Biochemist: What surface does the nanobody cover on this flavin-nucleotide-binding protein from Coriobacteriia?

The target is: MAVMPKEVQDAFNQMKNVVLATSTPDGVPNVDPMGMKKVIDAETVYISDQFFNKTLANLKENQKVAITFWGDEGAYQIHGTATYINEGEQFEELKAWVDGCFAAMGAPITAKGGVLVHVDELFTCLPGPNAGAKLA

The starting binder is: EVQLVESGGGLVQPGGSLTLSCAASGFTESSPLMAWYRQAPGKKRELVAGIMFFGFTKYDDSVKGRFTISRDNAKNSVYLQMNSLRAEDTAVYYCAREDPRRLRGLELVWGQGTLVTVSS

The two are predicted to dock like this:
């Protein structure tokens, strides 16, 4: 269990580039870029599912995931444990947020579900002498 | 407190160009959605263009090919480049973004608006 520093939480919310990595139980990897996401709290982030396919299949069998996100001023990797949600009050609030954004654009895209990722470890990915160092 | 401040409106001849800017202050995080709306006299406020933080854009059909929305997440700013302006584009233009303090559905925070007049 790791607590994200505030600057990492802000970076997660601001950075355009977020990639979720999943795998089969025997290690066949899959990566997808993610558009709709937000920090839930210092230990948890959310990624919305509009178009999951292989990602959803992997999450049913293997809840260990990685997330990388980067921009001009930082690059990070989260190792986490995923919980898929598609019902309940928390999901309904997150879905309304996602669906509202697409509806405001006139886009016929809605959330099918989402994944809560509990942060287990946090790393910097910036090049330099500390590349890959564990932050938490 | 949160604020959206538009600038760049004015009087321009048909066929001319303007760039609208909108700066957001009082927000610590980028919005998933920023947009431009407009309201002409006697009409309802309507979406002109929207942009998601990951780059997905949508335009009203009446401005497609003439207007371009863009954003600078580091500056919490959104822009509207308006080319080939027509009299029908005369309106008050409003900047809007998602309200991050609302946890239920989507609410928008609005600017005060900037007037664009296209007239010879």
């Amino acid at each position: 269990m790791a607590v994200m520093p505030k600057e990492v939480q802000d970076a997660f919310n601001q950075m355009k580039n977020v990639v979720l990595a999943t795998s089969t139980p025997d290690g066949v990897p899959n990566v997808d870029p993610m558009g709709m996401k937000k920090v839930i709290d210092a230990e948890t982030v959310y990624i919305s599912d509009q178009f999951f396919n292989k990602t959803l299949a992997n999450l049913k069998e293997n809840q260990k995931v990685a997330i990388t996100f980067w921009g001009d001023e930082g690059a990070y990797q989260i190792h986490g444990t995923a919980t898929y949600i598609n019902e309940g009050e928390q999901f309904e609030e997150l879905k309304a947020w996602v669906d509202g954004c697409f509806a405001a654009m006139g886009a016929p895209i809605t959330a099918k579900g989402g994944v809560l990722v509990h942060v287990d470890e946090l790393f910097t990915c910036l090049p330099g002498p500390n590349a890959g160092a564990k932050l938490a | 407190e949160v604020q959206l401040v538009e600038s760049g409106g004015g009087l321009v001849q048909p066929g001319g160009s303007l760039t609208l800017s909108c700066a957001a202050s009082g927000f610590t995080e980028s919005s998933p959605l920023m947009a431009w709306y407009r309201q002409a006299p006697g009409k309802k406020r309507e979406l002109v263009a929207g942009i998601m933080f990951f780059g997905f854009t949508k335009y009203d059909d009446s401005v497609k090919g003439r207007f371009t929305i863009s954003r600078d997440n580091a500056k919490n700013s959104v822009y509207l480049q308006m080319n080939s302006l027509r009299a029908e584009d005369t309106a008050v233009y409003y900047c809007a973004r998602e309200d991050p303090r609302r946890l239920r559905g989507l609410e928008l925070v609005w600017g005060q608006g900037t007037l664009v007049t296209v007239s010879s």

Structural biologist: It covers a largely hydrophobic helix, bearing the target's Trp97, Cys101, Phe102 and Met105, and neighbouring loops around Lys16 and Met36. Every structure and binding verdict here is predicted, not measured. Numbering runs sequentially along each chain, with no antibody scheme.

Biochemist: With the starting binder as the reference, which way does binding move with E98L+L103N?

Structural biologist: Downward, by prediction. In CDR3, Glu98 hydrogen-bonds to the target's Trp97, which a leucine side chain cannot do, while Leu103 only grazes the target's Glu93. The lost bond is a plausible cause, but the variant cannot be placed reliably.

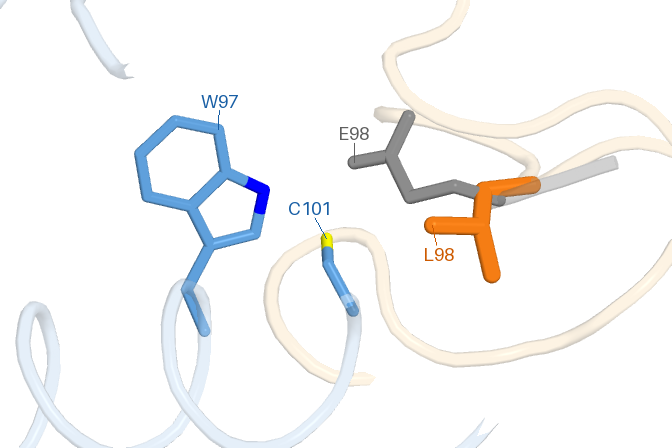
E98L beside target Trp97 and Cys101, with the old side chain gray, the new one orange and target residues blue. Throughout, dashed lines are the polar contacts of just the one model drawn; the discussion ignores those that don't recur across predictions.

Biochemist: How would you expect K58Q+R104E to shift affinity?

Structural biologist: It likely drops. The binder's Lys58 lies against target Met105 and hydrogen-bonds to its backbone. R104E puts an acid where the binder skims target Glu89 and Glu93, so repulsion may contribute, though no dependable pose emerges to show it.

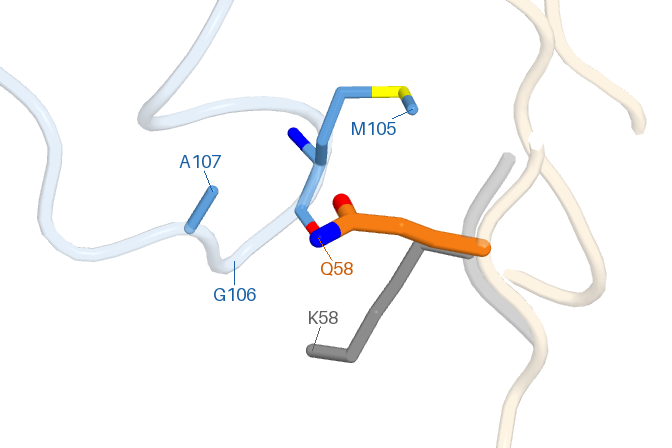
K58Q overlaid on the reference pose, near target Met105, Gly106 and Ala107.

Biochemist: Would G50T+F53V+T57W compromise the binder's hold?

Structural biologist: Yes, a weaker hold is predicted. In CDR2, Phe53 spans target Lys16, Gly35, Met36 and Lys37, while Gly50 and Thr57 scarcely reach target Met105. Valine shortens the first and the others gain bulk, but with the new arrangement uncertain, I cannot apportion blame.

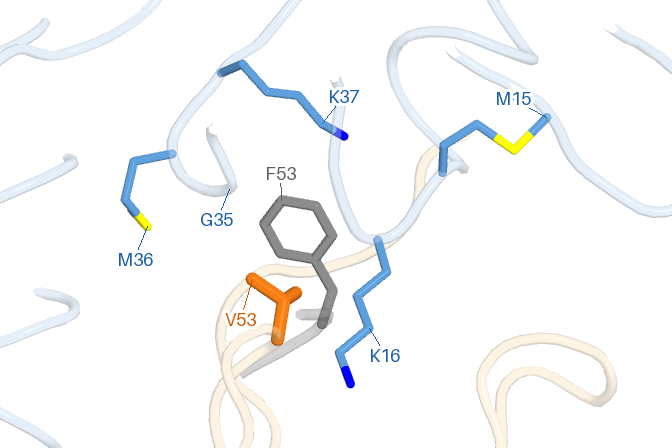
F53V with target Lys16, Gly35, Met36 and Lys37.

Biochemist: Is P32F+F54Y a poorer binder than the reference?

Structural biologist: Yes, poorer as modelled. Pro32 in CDR1 rests on target Trp97 and Cys101, and Phe54 in CDR2 on target Gly35, Met36 and Phe102. The variant has no trustworthy pose; a large ring at 32 or an added hydroxyl at 54 may fit these mostly nonpolar spots badly.

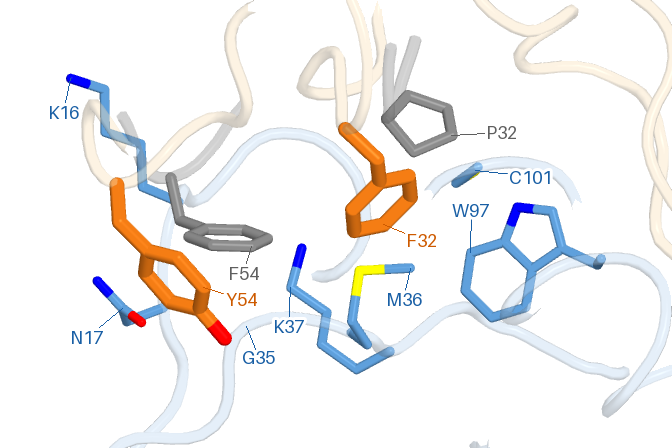
P32F+F54Y near target Gly35, Met36, Trp97 and Cys101.

Biochemist: I'm worried P32F+E98W might wreck binding. Should I be?

Structural biologist: Yes, binding is predicted to worsen. The binder's Pro32 and Glu98 both meet target Trp97. Two aromatic replacements could crowd it and remove its hydrogen-bond partner, although their actual contacts are unresolved.

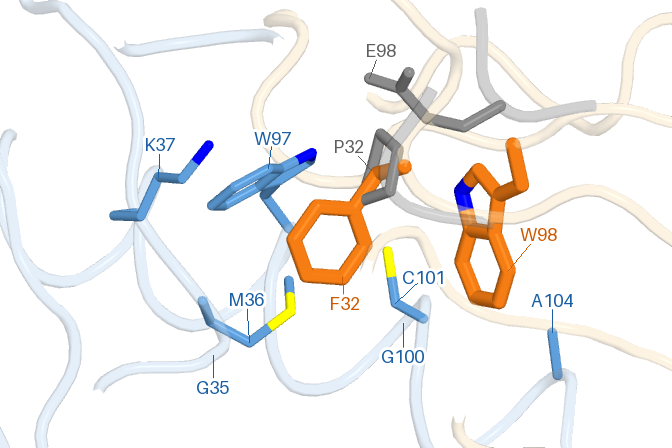
P32F+E98W overlaid on the reference pose, around target Met36, Trp97 and Cys101.

Biochemist: Where does binding go with P32I+F53D?

Structural biologist: Upward in the prediction, so this becomes the reference. The binder's Ile32 keeps target Trp97 and trades Cys101 for Met36. Its Asp53 retains only target Lys16 from the phenylalanine's broad footprint, and its Phe56 gains target Phe102. Isoleucine plausibly suits the greasy surface and aspartate the lysine's positive charge, but neither is tested alone.

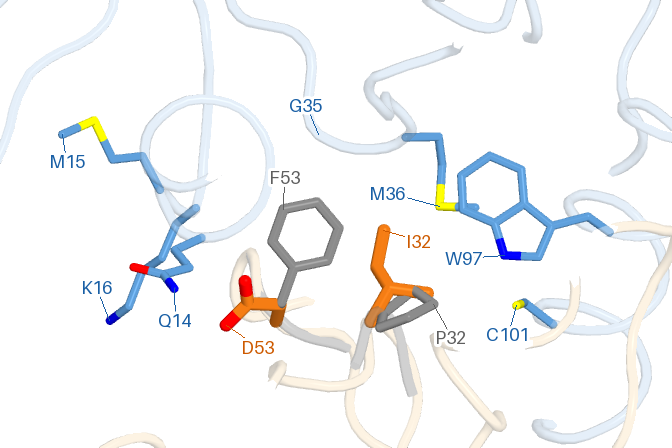
P32I+F53D among target Lys16, Met36, Trp97 and Cys101.

Biochemist: Predict the direction of affinity for I32L+L103I+G105Q.

Structural biologist: Downward, and likely by a lot. The binder's Ile32 bridges target Met36 and Trp97, its Leu103 brushes target Glu93, and its Gly105 lightly meets target Glu93, Ala96 and Trp97. No convincing complex emerges. Altered branching at 32 could matter, as could losing a flexible glycine from CDR3.

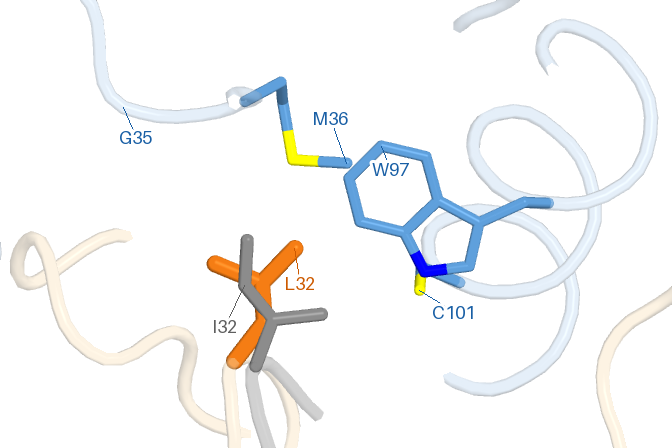
I32L beside target Gly35, Met36, Trp97 and Cys101.

Biochemist: Is L33F+T57N+L106H likely to loosen the grip?

Structural biologist: Yes, it is expected to. The binder's Leu106 covers target Trp97, Gly100 and Cys101, whereas histidine keeps only Gly100, and the binder's Glu98 stops packing against that tryptophan. Its Phe33 adds target Ala104 to Cys101 and Met105, and position 57 stays peripheral. I suspect polar histidine covers this helix face poorly.

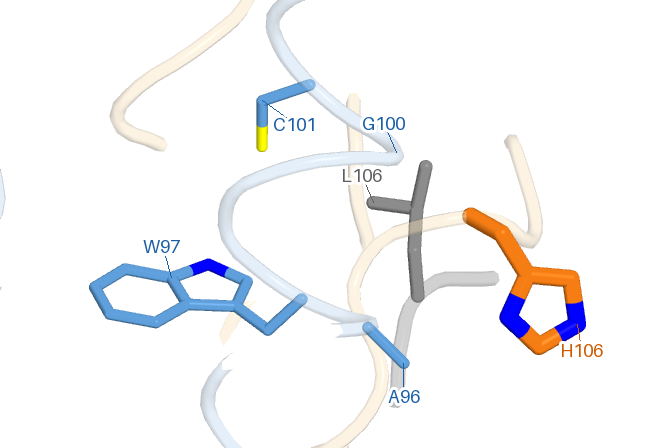
L106H against target Ala96, Trp97, Gly100 and Cys101.

Biochemist: Does I51F+T57Y+L106F bind less well than the reference?

Structural biologist: No, it is computed to bind better, and all three mutations carry forward. The binder's Phe106 lies over target Gly100, Cys101 and Ala104, giving up Trp97. Those small residues may offer a flat seat for a ring. Binder positions 51 and 57 still only graze target Met105, though they could contribute indirectly. The gain comes despite binder Arg71 approaching the like-charged target Lys16.

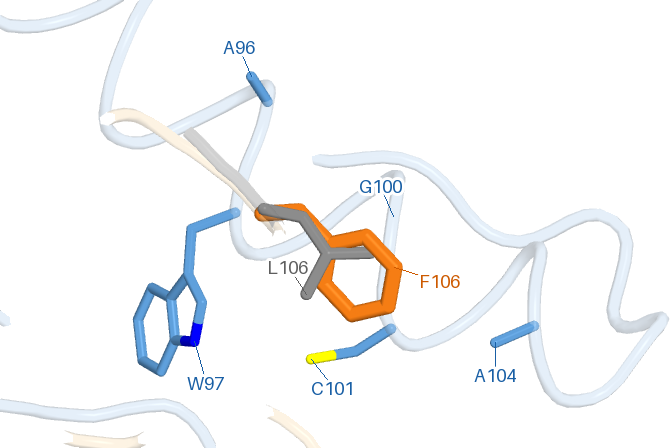
L106F against target Trp97, Gly100, Cys101 and Ala104.

Biochemist: Should I fear for binding with L33I+F56I?

Structural biologist: Yes, the prediction is worse. Binder position 33 keeps target Cys101 and Met105. But where the binder's Phe56 presses on target Phe102, Met105 and Ala107, isoleucine hardly reaches the first two. Framework Tyr37 also loses its hydrogen bond to the backbone of target Ala104. These losses seem to outweigh a new contact between binder Ile32 and target Cys101.

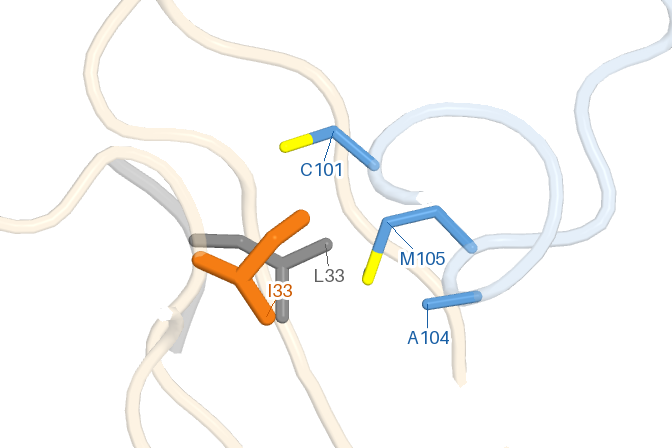
L33I beside target Cys101, Ala104 and Met105.

Biochemist: Which direction does R102E+G105L take binding?

Structural biologist: Downward, as modelled. The binder's Arg102 sits near the like-charged target Lys38, and Glu102 replaces that with a backbone hydrogen bond, which looks helpful. Binder Leu105 just skims target Trp97, where glycine also skims Glu93 and Ala96. The contacts don't explain this round.

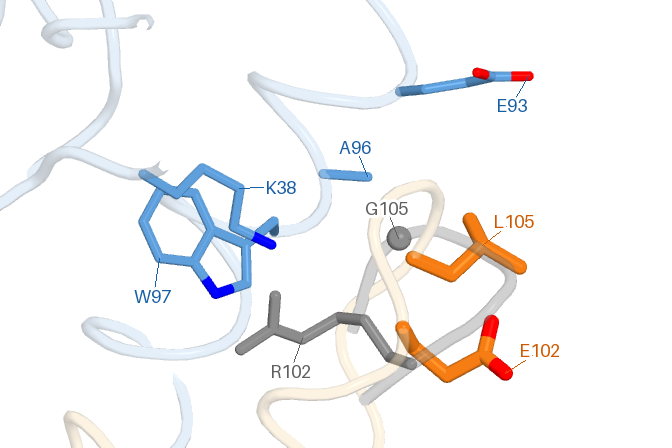
R102E+G105L near target Lys38, Glu93, Ala96 and Trp97.

Biochemist: What is your affinity forecast for F56T+K58M+F106G?

Structural biologist: A large predicted drop. The binder's Phe56 and Lys58 both lean on target Met105, and its Phe106 covers target Gly100, Cys101 and Ala104. Removing both rings presumably strips away much of the hydrophobic contact, though the variant's placement is too uncertain to inspect.

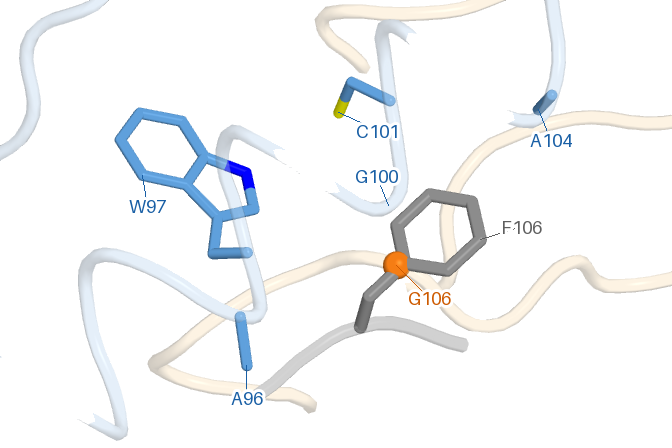
F106G overlaid on the reference pose, by target Gly100, Cys101 and Ala104.

Biochemist: Would D53S+K58R+F106L weaken the hold?

Structural biologist: Yes, that is the expectation. The binder's Ser53 lacks aspartate's charge and nearly loses target Lys16, and its Leu106 keeps target Gly100 and Cys101 but not Ala104. Its Arg58 meets target Met105 as lysine does. A new salt bridge from binder Arg104 to target Glu93 apparently fails to compensate.

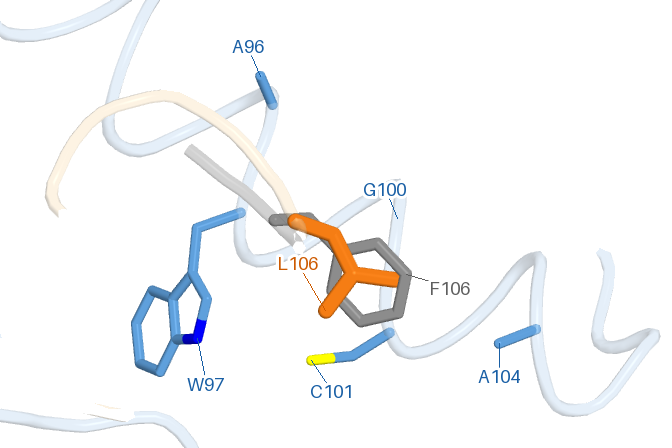
F106L against target Gly100, Cys101 and Ala104.

Biochemist: Is the F54L+F106W variant a poorer binder than the reference?

Structural biologist: Yes, far poorer by prediction. The binder's Trp106 adds target Trp97 to the phenylalanine's contacts, but its Leu54 keeps only target Gly35 and Met36, and both it and binder Phe56 lose target Phe102. Framework Tyr37 and Leu47 let go of target Ala104 and Met105, respectively. Fresh contacts with target Asn13, Gln14 and Met36 suggest a shift toward the neighbouring surface at the expense of the helix's end.

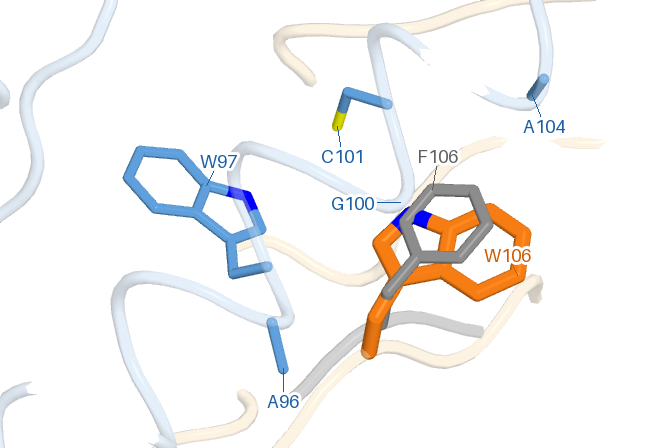
F106W against target Trp97, Gly100, Cys101 and Ala104.

Biochemist: Need I worry about S30Q+F54I+K58S?

Structural biologist: Yes, modelled binding declines. The mutated binder residues keep their partners: Gln30 has target Gln14, Ile54 has target Gly35, Met36 and Phe102, and Ser58 has target Met105, even adding a hydrogen bond to its backbone. The cost may lie elsewhere, since binder Asp53 loses target Lys16 and binder Phe56 loses target Phe102.

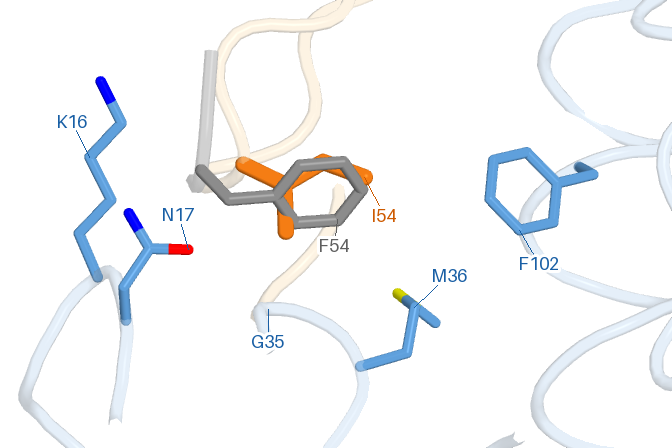
F54I among target Lys16, Gly35, Met36 and Phe102.

Biochemist: Which way does binding move with F51I+F56L+K58R?

Structural biologist: Upward, by prediction, making this the reference. The binder's Leu56 keeps target Phe102 and Met105 but releases Ala107. Its Arg58 now stretches across target Met105, Gly106 and Ala107, hydrogen-bonding to the Gly106 backbone. Alongside Phe56, arginine reaches only the methionine, so the smaller leucine may make room for it. Binder position 51 returns to isoleucine and stays marginal. The binder's Leu33 and Leu108 also gain target Ala104, and its Arg71 is no longer close to target Lys16.

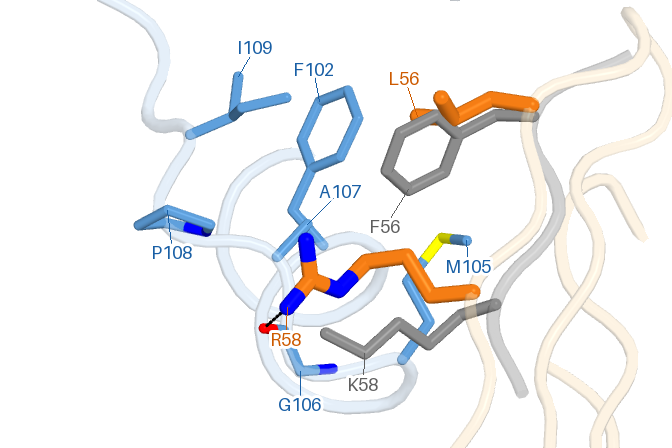
F56L+K58R beside target Phe102, Met105, Gly106 and Ala107.

Biochemist: Which design ranks highest overall?

Structural biologist: That one, which differs from the start by P32I+F53D+F56L+T57Y+K58R+L106F. It ranks far above the start, and its interface is predicted with confidence.

Its sequence is: EVQLVESGGGLVQPGGSLTLSCAASGFTESSILMAWYRQAPGKKRELVAGIMDFGLYRYDDSVKGRFTISRDNAKNSVYLQMNSLRAEDTAVYYCAREDPRRLRGFELVWGQGTLVTVSS

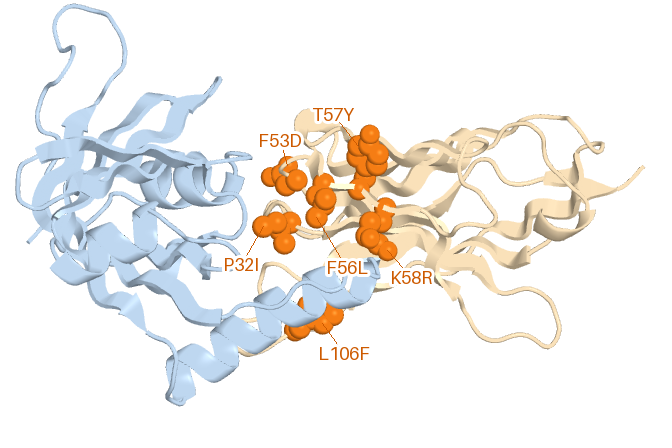
The whole final complex, with the target pale blue, the binder pale orange and side chains that differ from the start as orange spheres.

Biochemist: So what does this target want from a binder?

Structural biologist: The predictions favor hydrophobic cover over the helix, with polar contacts around it, although every round combines mutations, so individual preferences are inferences. The binder's Leu33, Leu47, Met52 and Leu56 surround target Met105, and its Phe54 and Leu56 hold target Phe102. Isoleucine at binder position 32 links target Met36 and Trp97, and phenylalanine at 106 covers target Gly100, Cys101 and Ala104. For polar anchors, they favor binder Asp53 beside target Lys16, binder Glu98 bonded to target Trp97, and binder Tyr37 and Arg58 bonded to the target backbone at Ala104 and Gly106.

On the binder, they argue against replacing Phe54, Glu98 or Gly105, against phenylalanine or leucine at 32, and against the beta-branched isoleucine or threonine at 56. At 106, variants with glycine, histidine or tryptophan fall behind, and leucine appears second to phenylalanine. Avoid trading away packing on target Phe102, since variants that do so rank lower even when they add contacts elsewhere.